# Redesigning a minibinder for a DUF433 protein

The target is a bacterial DUF433 domain-containing protein.

Target sequence: MEHKRIDVNPGIMFGKPIIKGTRITVEHILRKLAGGMTADEIIKDHPHLKPEDIFAAERFAADYLAQEEIVFASGSKL

Starting binder: SEEEEEELAEILKALKAQFEIDKAEANLILRAAKKTMSPKEFAKFKKRLEEIMERKRKRIERVRKIYLEAKKKQ

This is the structural model for those sequences.
């Protein structure tokens, strides 16, 4: 599947998946939500995030877990 | 052979360990998605994750069968 809102950059967060244009990792978003924060609270703390970015993080994590081919905004694949 | 059996046993052990990690990750994803998705969207997403985890479990069972068959060839 294609993940246009997710990027992998070796120079940012050691290549961990991030929201495109930010330094915020997919893992960070998921752990905040699972730990009790709402999407609105996360966006308040990170005002460049959109609700669509949070959905993208969830979809990406599911696809990674499924071990499907993934194409990033940078053109890189896993 | 003894070597095949030992290699398959190590692969099976690694797959079981990874499956436990994957279960924890799936639960994390579901807890996050429950907060962000409508009930209808969440139900569909949860079903997809359950199908993913069932495929992983079936993979372990297939490897276990191959391991047991390798033991019979001793």
């Amino acid at each position: 599947m294609e993940h246009k809102r997710i990027d992998v950059n070796p120079g940012i967060m050691f290549g961990k998946p991030i929201i495109k244009g930010t330094r915020i990792t997919v893992e960070h978003i998921l752990r905040k939500l699972a730990g009790g924060m709402t999407a609105d609270e996360i966006i308040k703390d990170h005002p460049h995030l959109k609700p669509e970015d949070i959905f993208a993080a969830e979809r990406f994590a599911a696809d990674y877990l499924a071990q499907e081919e993934i194409v990033f905004a940078s053109g890189s694949k896993l | 052979s003894e070597e095949e059996e030992e290699e398959l046993a190590e692969i099976l052990k690694a797959l079981k360990a990874q499956f436990e990690i994957d279960k924890a990750e799936a639960n994390l994803i579901l807890r996050a998605a429950k907060k962000t998705m409508s009930p209808k969207e969440f139900a569909k997403f949860k079903k997809r994750l359950e199908e993913i985890m069932e495929r992983k479990r079936k993979r372990i069972e297939r490897v276990r069968k191959i391991y047991l068959e390798a033991k019979k060839k001793q």

Every structure and binding outcome here comes from computation rather than measurement.

## 1. Position 59

Changing R to Y at position 59, in the binder's second helix, is predicted to destabilize the complex. The arginine only grazes target Q67, and the variant cannot be placed reliably, so the contacts leave the loss unexplained.

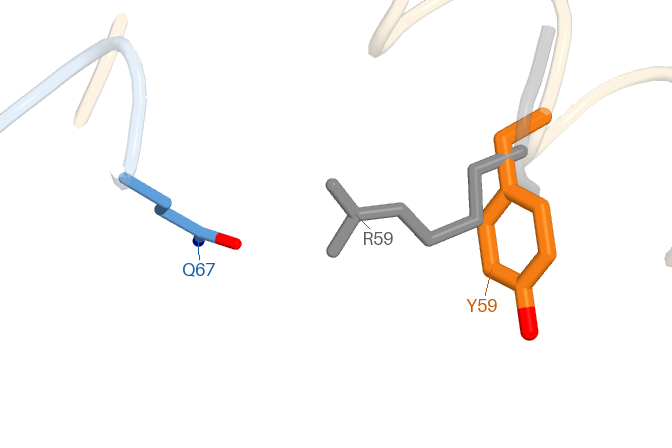
R to Y at position 59 near target Q67, with the old side chain gray, the new one orange and the target blue. Each close-up shows one of several predicted models, with close polar atoms joined by dashes; the text follows the consensus of the predictions, so the two can differ.

## 2. Position 25

In the first helix, E to D at position 25 is predicted to stabilize the complex. Both side chains merely brush target L65, but binder M37 now rests against target E58, so the shorter acid may help indirectly. This variant becomes the parent sequence.

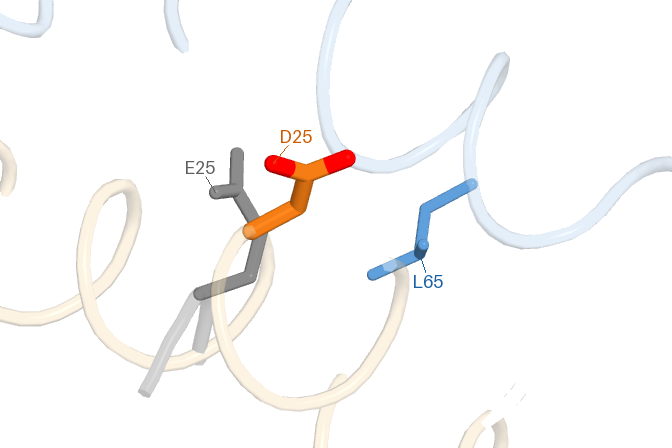
E to D at position 25, beside target L65.

## 3. Positions 15, 49 and 53

Together, L to Y at position 15, L to F at position 49 and M to W at position 53 are predicted to destabilize the complex severely. In the parent sequence, L49 sits against target A62, M53 skims target L65, and L15 has no lasting contact. No reliable pose emerges; the rings on the second helix may be too bulky.

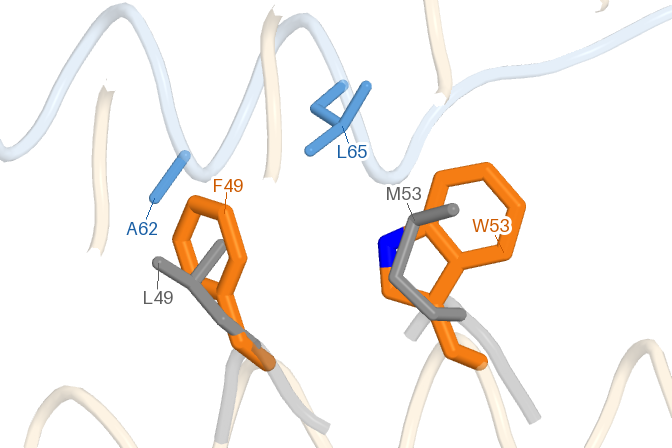
L to F at position 49 and M to W at position 53, overlaid on the earlier pose by target A62 and L65.

## 4. Positions 7 and 37

Pairing E to F at position 7 with M to R at position 37 is predicted to stabilize the complex. In the binder's loop, R37 replaces simple packing against target E58 with a salt bridge, while F7 finds no steady partner. Binder K35 also gains a hydrogen bond to the backbone of target G36. The charge pair is a plausible cause, though not isolated, and both substitutions carry forward.

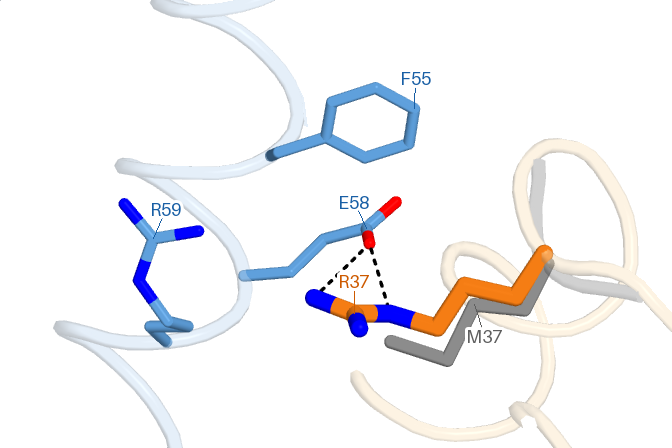
M to R at position 37, with target F55, E58 and R59.

## 5. Positions 18, 25 and 59

This variant combines Q to R at position 18, D to E at position 25 and R to N at position 59, and is predicted to destabilize the complex. In the current parent sequence, R59 lies against target E68 and I70 and forms a salt bridge with E68. The short, neutral asparagine loses these contacts. Undoing the earlier gain at position 25 may also contribute.

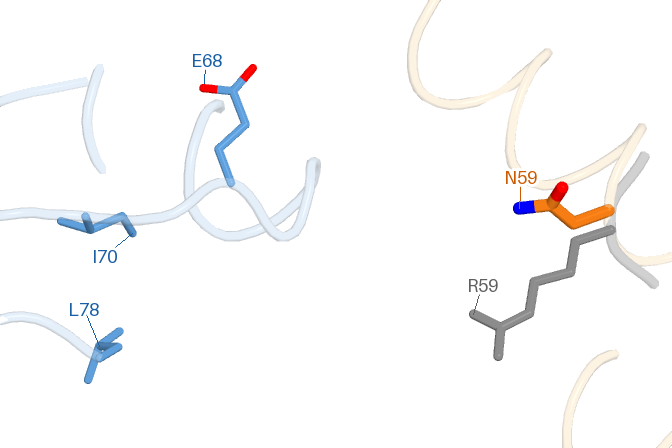
R to N at position 59, with target E68, I70 and L78.

## 6. Positions 18 and 59

With D25 retained, Q to R at position 18 and R to N at position 59 are predicted to destabilize the complex. Binder R18 only grazes target Y64 and E69, and the salt bridge from position 59 disappears again. The pair is therefore unfavorable even without the reversal at position 25.

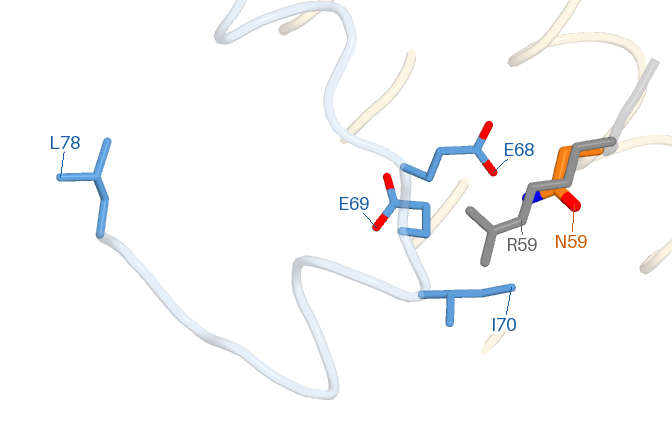
R to N at position 59, near target E68, E69 and I70.

## 7. Positions 33 and 36

Substituting A to R at position 33 and T to F at position 36 is predicted to destabilize the complex greatly. Binder T36, ending the first helix, touches target L33 and hydrogen-bonds to target E58, which binder A33 hardly reaches. Phenylalanine cannot make that bond and may crowd the site, though the variant's pose is uncertain.

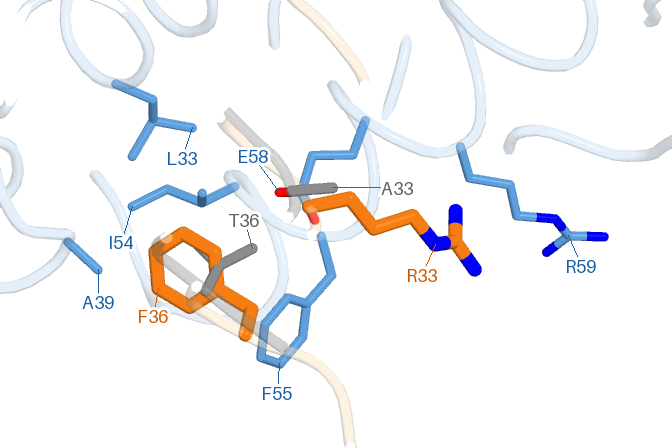
A to R at position 33 and T to F at position 36, near target L33, F55 and E58.

## 8. Positions 26 and 37

For A to N at position 26 with R to Q at position 37, the prediction is strong destabilization. There is no dependable pose, but neutral glutamine cannot keep the salt bridge to target E58. Asparagine may also sit poorly beside hydrophobic target L65, which binder A26 just brushes.

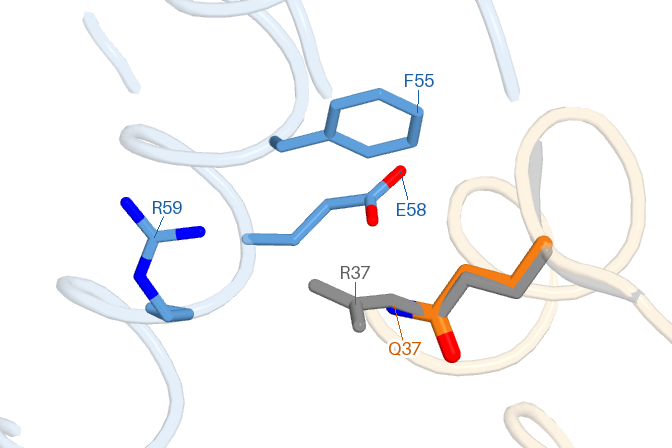
R to Q at position 37, overlaid on the earlier pose by target F55, E58 and R59.

## 9. Position 19

On its own, F to Y at position 19 is predicted to destabilize the complex. Neither ring keeps steady contact with the target, so the interface does not explain the cost of this added hydroxyl on the first helix.

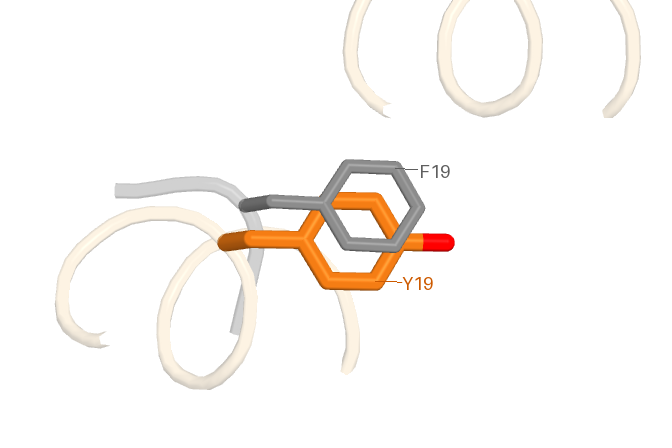
F to Y at position 19, with no target residue close enough to show.

## 10. Positions 33, 35 and 56

Combining A to G at position 33, K to Y at position 35 and K to L at position 56 is predicted to destabilize the complex sharply. Both lysines donate hydrogen bonds to the target backbone, K35 at G36 and K56 at L65 and Q67. The variant has no trustworthy pose; losing those bonds may matter, as may glycine's tendency to loosen helices.

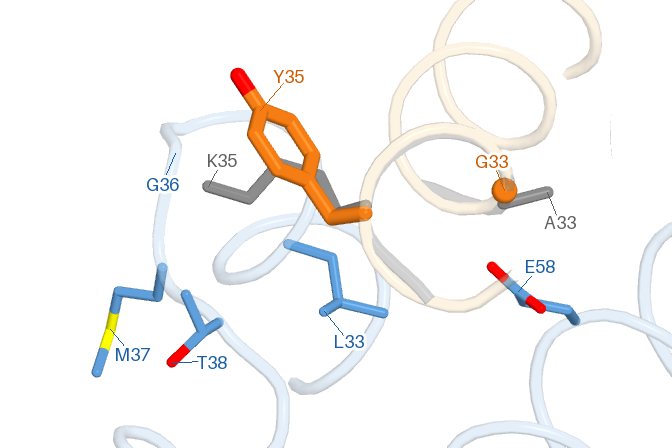
A to G at position 33 and K to Y at position 35, near target L33, G36 and E58.

## 11. Positions 45 and 59

With F to N at position 45 and R to F at position 59, the complex is predicted to be far less stable. Binder F45 covers target E58 and A62, which a small polar residue probably cannot do, and F59 cannot pair with the charge of target E68. Without a reliable pose, either explanation is tentative.

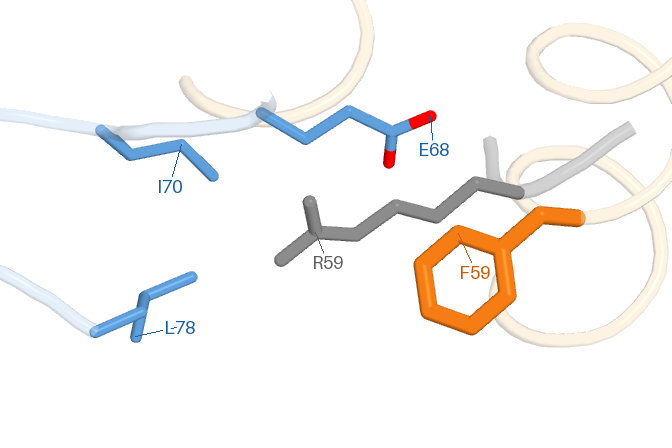
R to F at position 59, overlaid on the earlier pose by target E68, I70 and L78.

## 12. Positions 28 and 59

Making L to F at position 28 alongside R to L at position 59 is predicted to destabilize the complex badly. Binder L28 nestles against target L30 and R31, where a ring may not fit, and leucine at 59 cannot form a salt bridge. The variant's placement is unresolved.

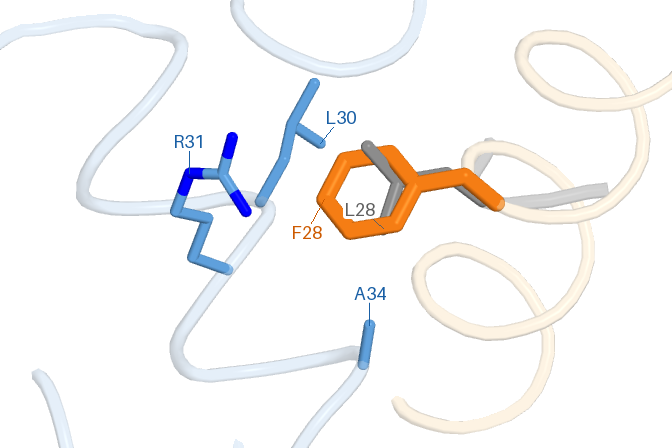
L to F at position 28, with target L30, R31 and A34.

## 13. Positions 11, 49 and 59

Together, I to Q at position 11, L to I at position 49 and R to N at position 59 are predicted to stabilize the complex. Binder I49 keeps the contact with target A62 and adds target L65, which binder I29 and M53 now also press against. This hydrophobic packing may outweigh the contacts lost by position 11 with target F72 and by position 59 with target E68 and I70. No substitution can take sole credit, and all three enter the parent sequence.

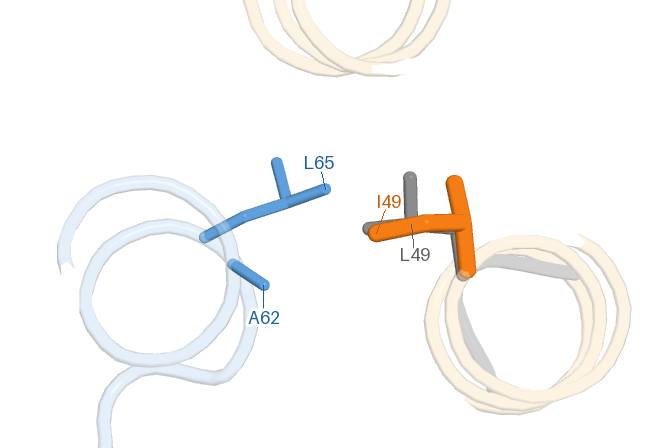
L to I at position 49, with target A62 and L65.

## 14. Positions 28 and 49

The pair L to A at position 28 and I to V at position 49 is predicted to destabilize the complex severely. Both trim hydrophobic side chains, the first facing target L30 and R31, the second target A62 and L65. No convincing pose remains, perhaps because both patches are underfilled.

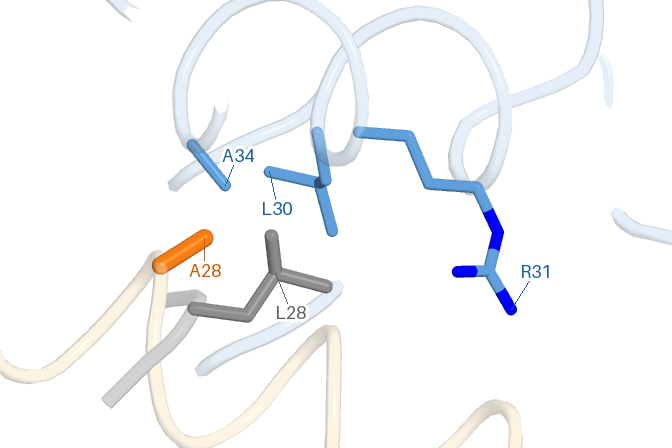
L to A at position 28, with target L30, R31 and A34.

## 15. Positions 8, 18 and 66

Introducing L to Y at position 8, Q to R at position 18 and I to L at position 66 leaves predicted stability essentially unchanged. None holds a lasting target contact before or after, and the parent sequence stays. This hints that position 59 drove the loss in variant 6, although the background differs.

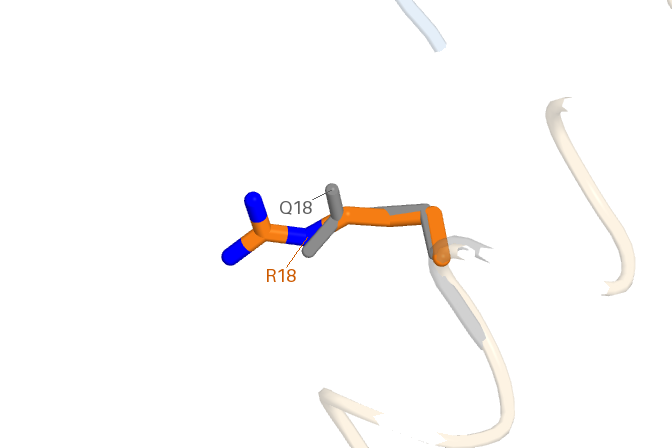
Q to R at position 18, with the old binder overlaid on the new pose and no target residue close enough to show.

## 16. Positions 28, 31 and 35

A variant carrying L to S at position 28, R to L at position 31 and K to Q at position 35 is predicted to destabilize the complex. Binder S28 gives up target L30 and R31, while L31 still meets target A34. Binder Q35 hydrogen-bonds to the backbone of target L33 and M37 instead of G36. Lost packing at position 28 is a likely contributor, though not tested alone.

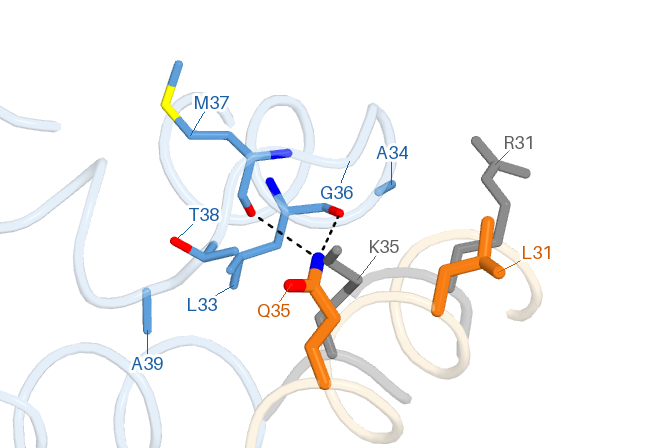
R to L at position 31 and K to Q at position 35, near target L33, A34, G36 and M37.

## The resulting design

Variant 13 is the best overall, with a complex predicted to be far more stable than the starting one. It carries E to F at position 7, I to Q at 11, E to D at 25, M to R at 37, L to I at 49 and R to N at 59.

Final binder: SEEEEEFLAEQLKALKAQFEIDKADANLILRAAKKTRSPKEFAKFKKRIEEIMERKRKNIERVRKIYLEAKKKQ

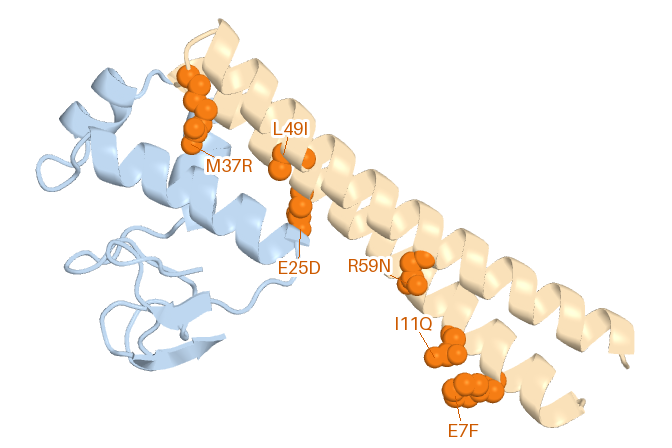
The final complex, with the target pale blue, the binder pale orange and the substituted side chains as orange spheres.

## What this target wants

The predictions favor closely fitted hydrophobic side chains on two helical patches. Binder L28 and A32 cover the area around target L30, R31 and L33, while binder I29, F45, I49, I52 and M53 cover target A61, A62, L65 and A66.

Around this core, they favor positive charges and hydrogen-bond donors: binder T36 and R37 for target E58, R48 for target D63 and E68, and K35, R55 and K56 for the target backbone. Aspartate is preferred over glutamate at position 25, and phenylalanine over tyrosine at 19, despite little direct contact.

They argue against aromatic or smaller residues at binder positions 28 and 49, and against removing the partners of target E58, though these warnings come from combined substitutions. The salt bridge from binder position 59 appears useful, but expendable when packing around target L65 improves.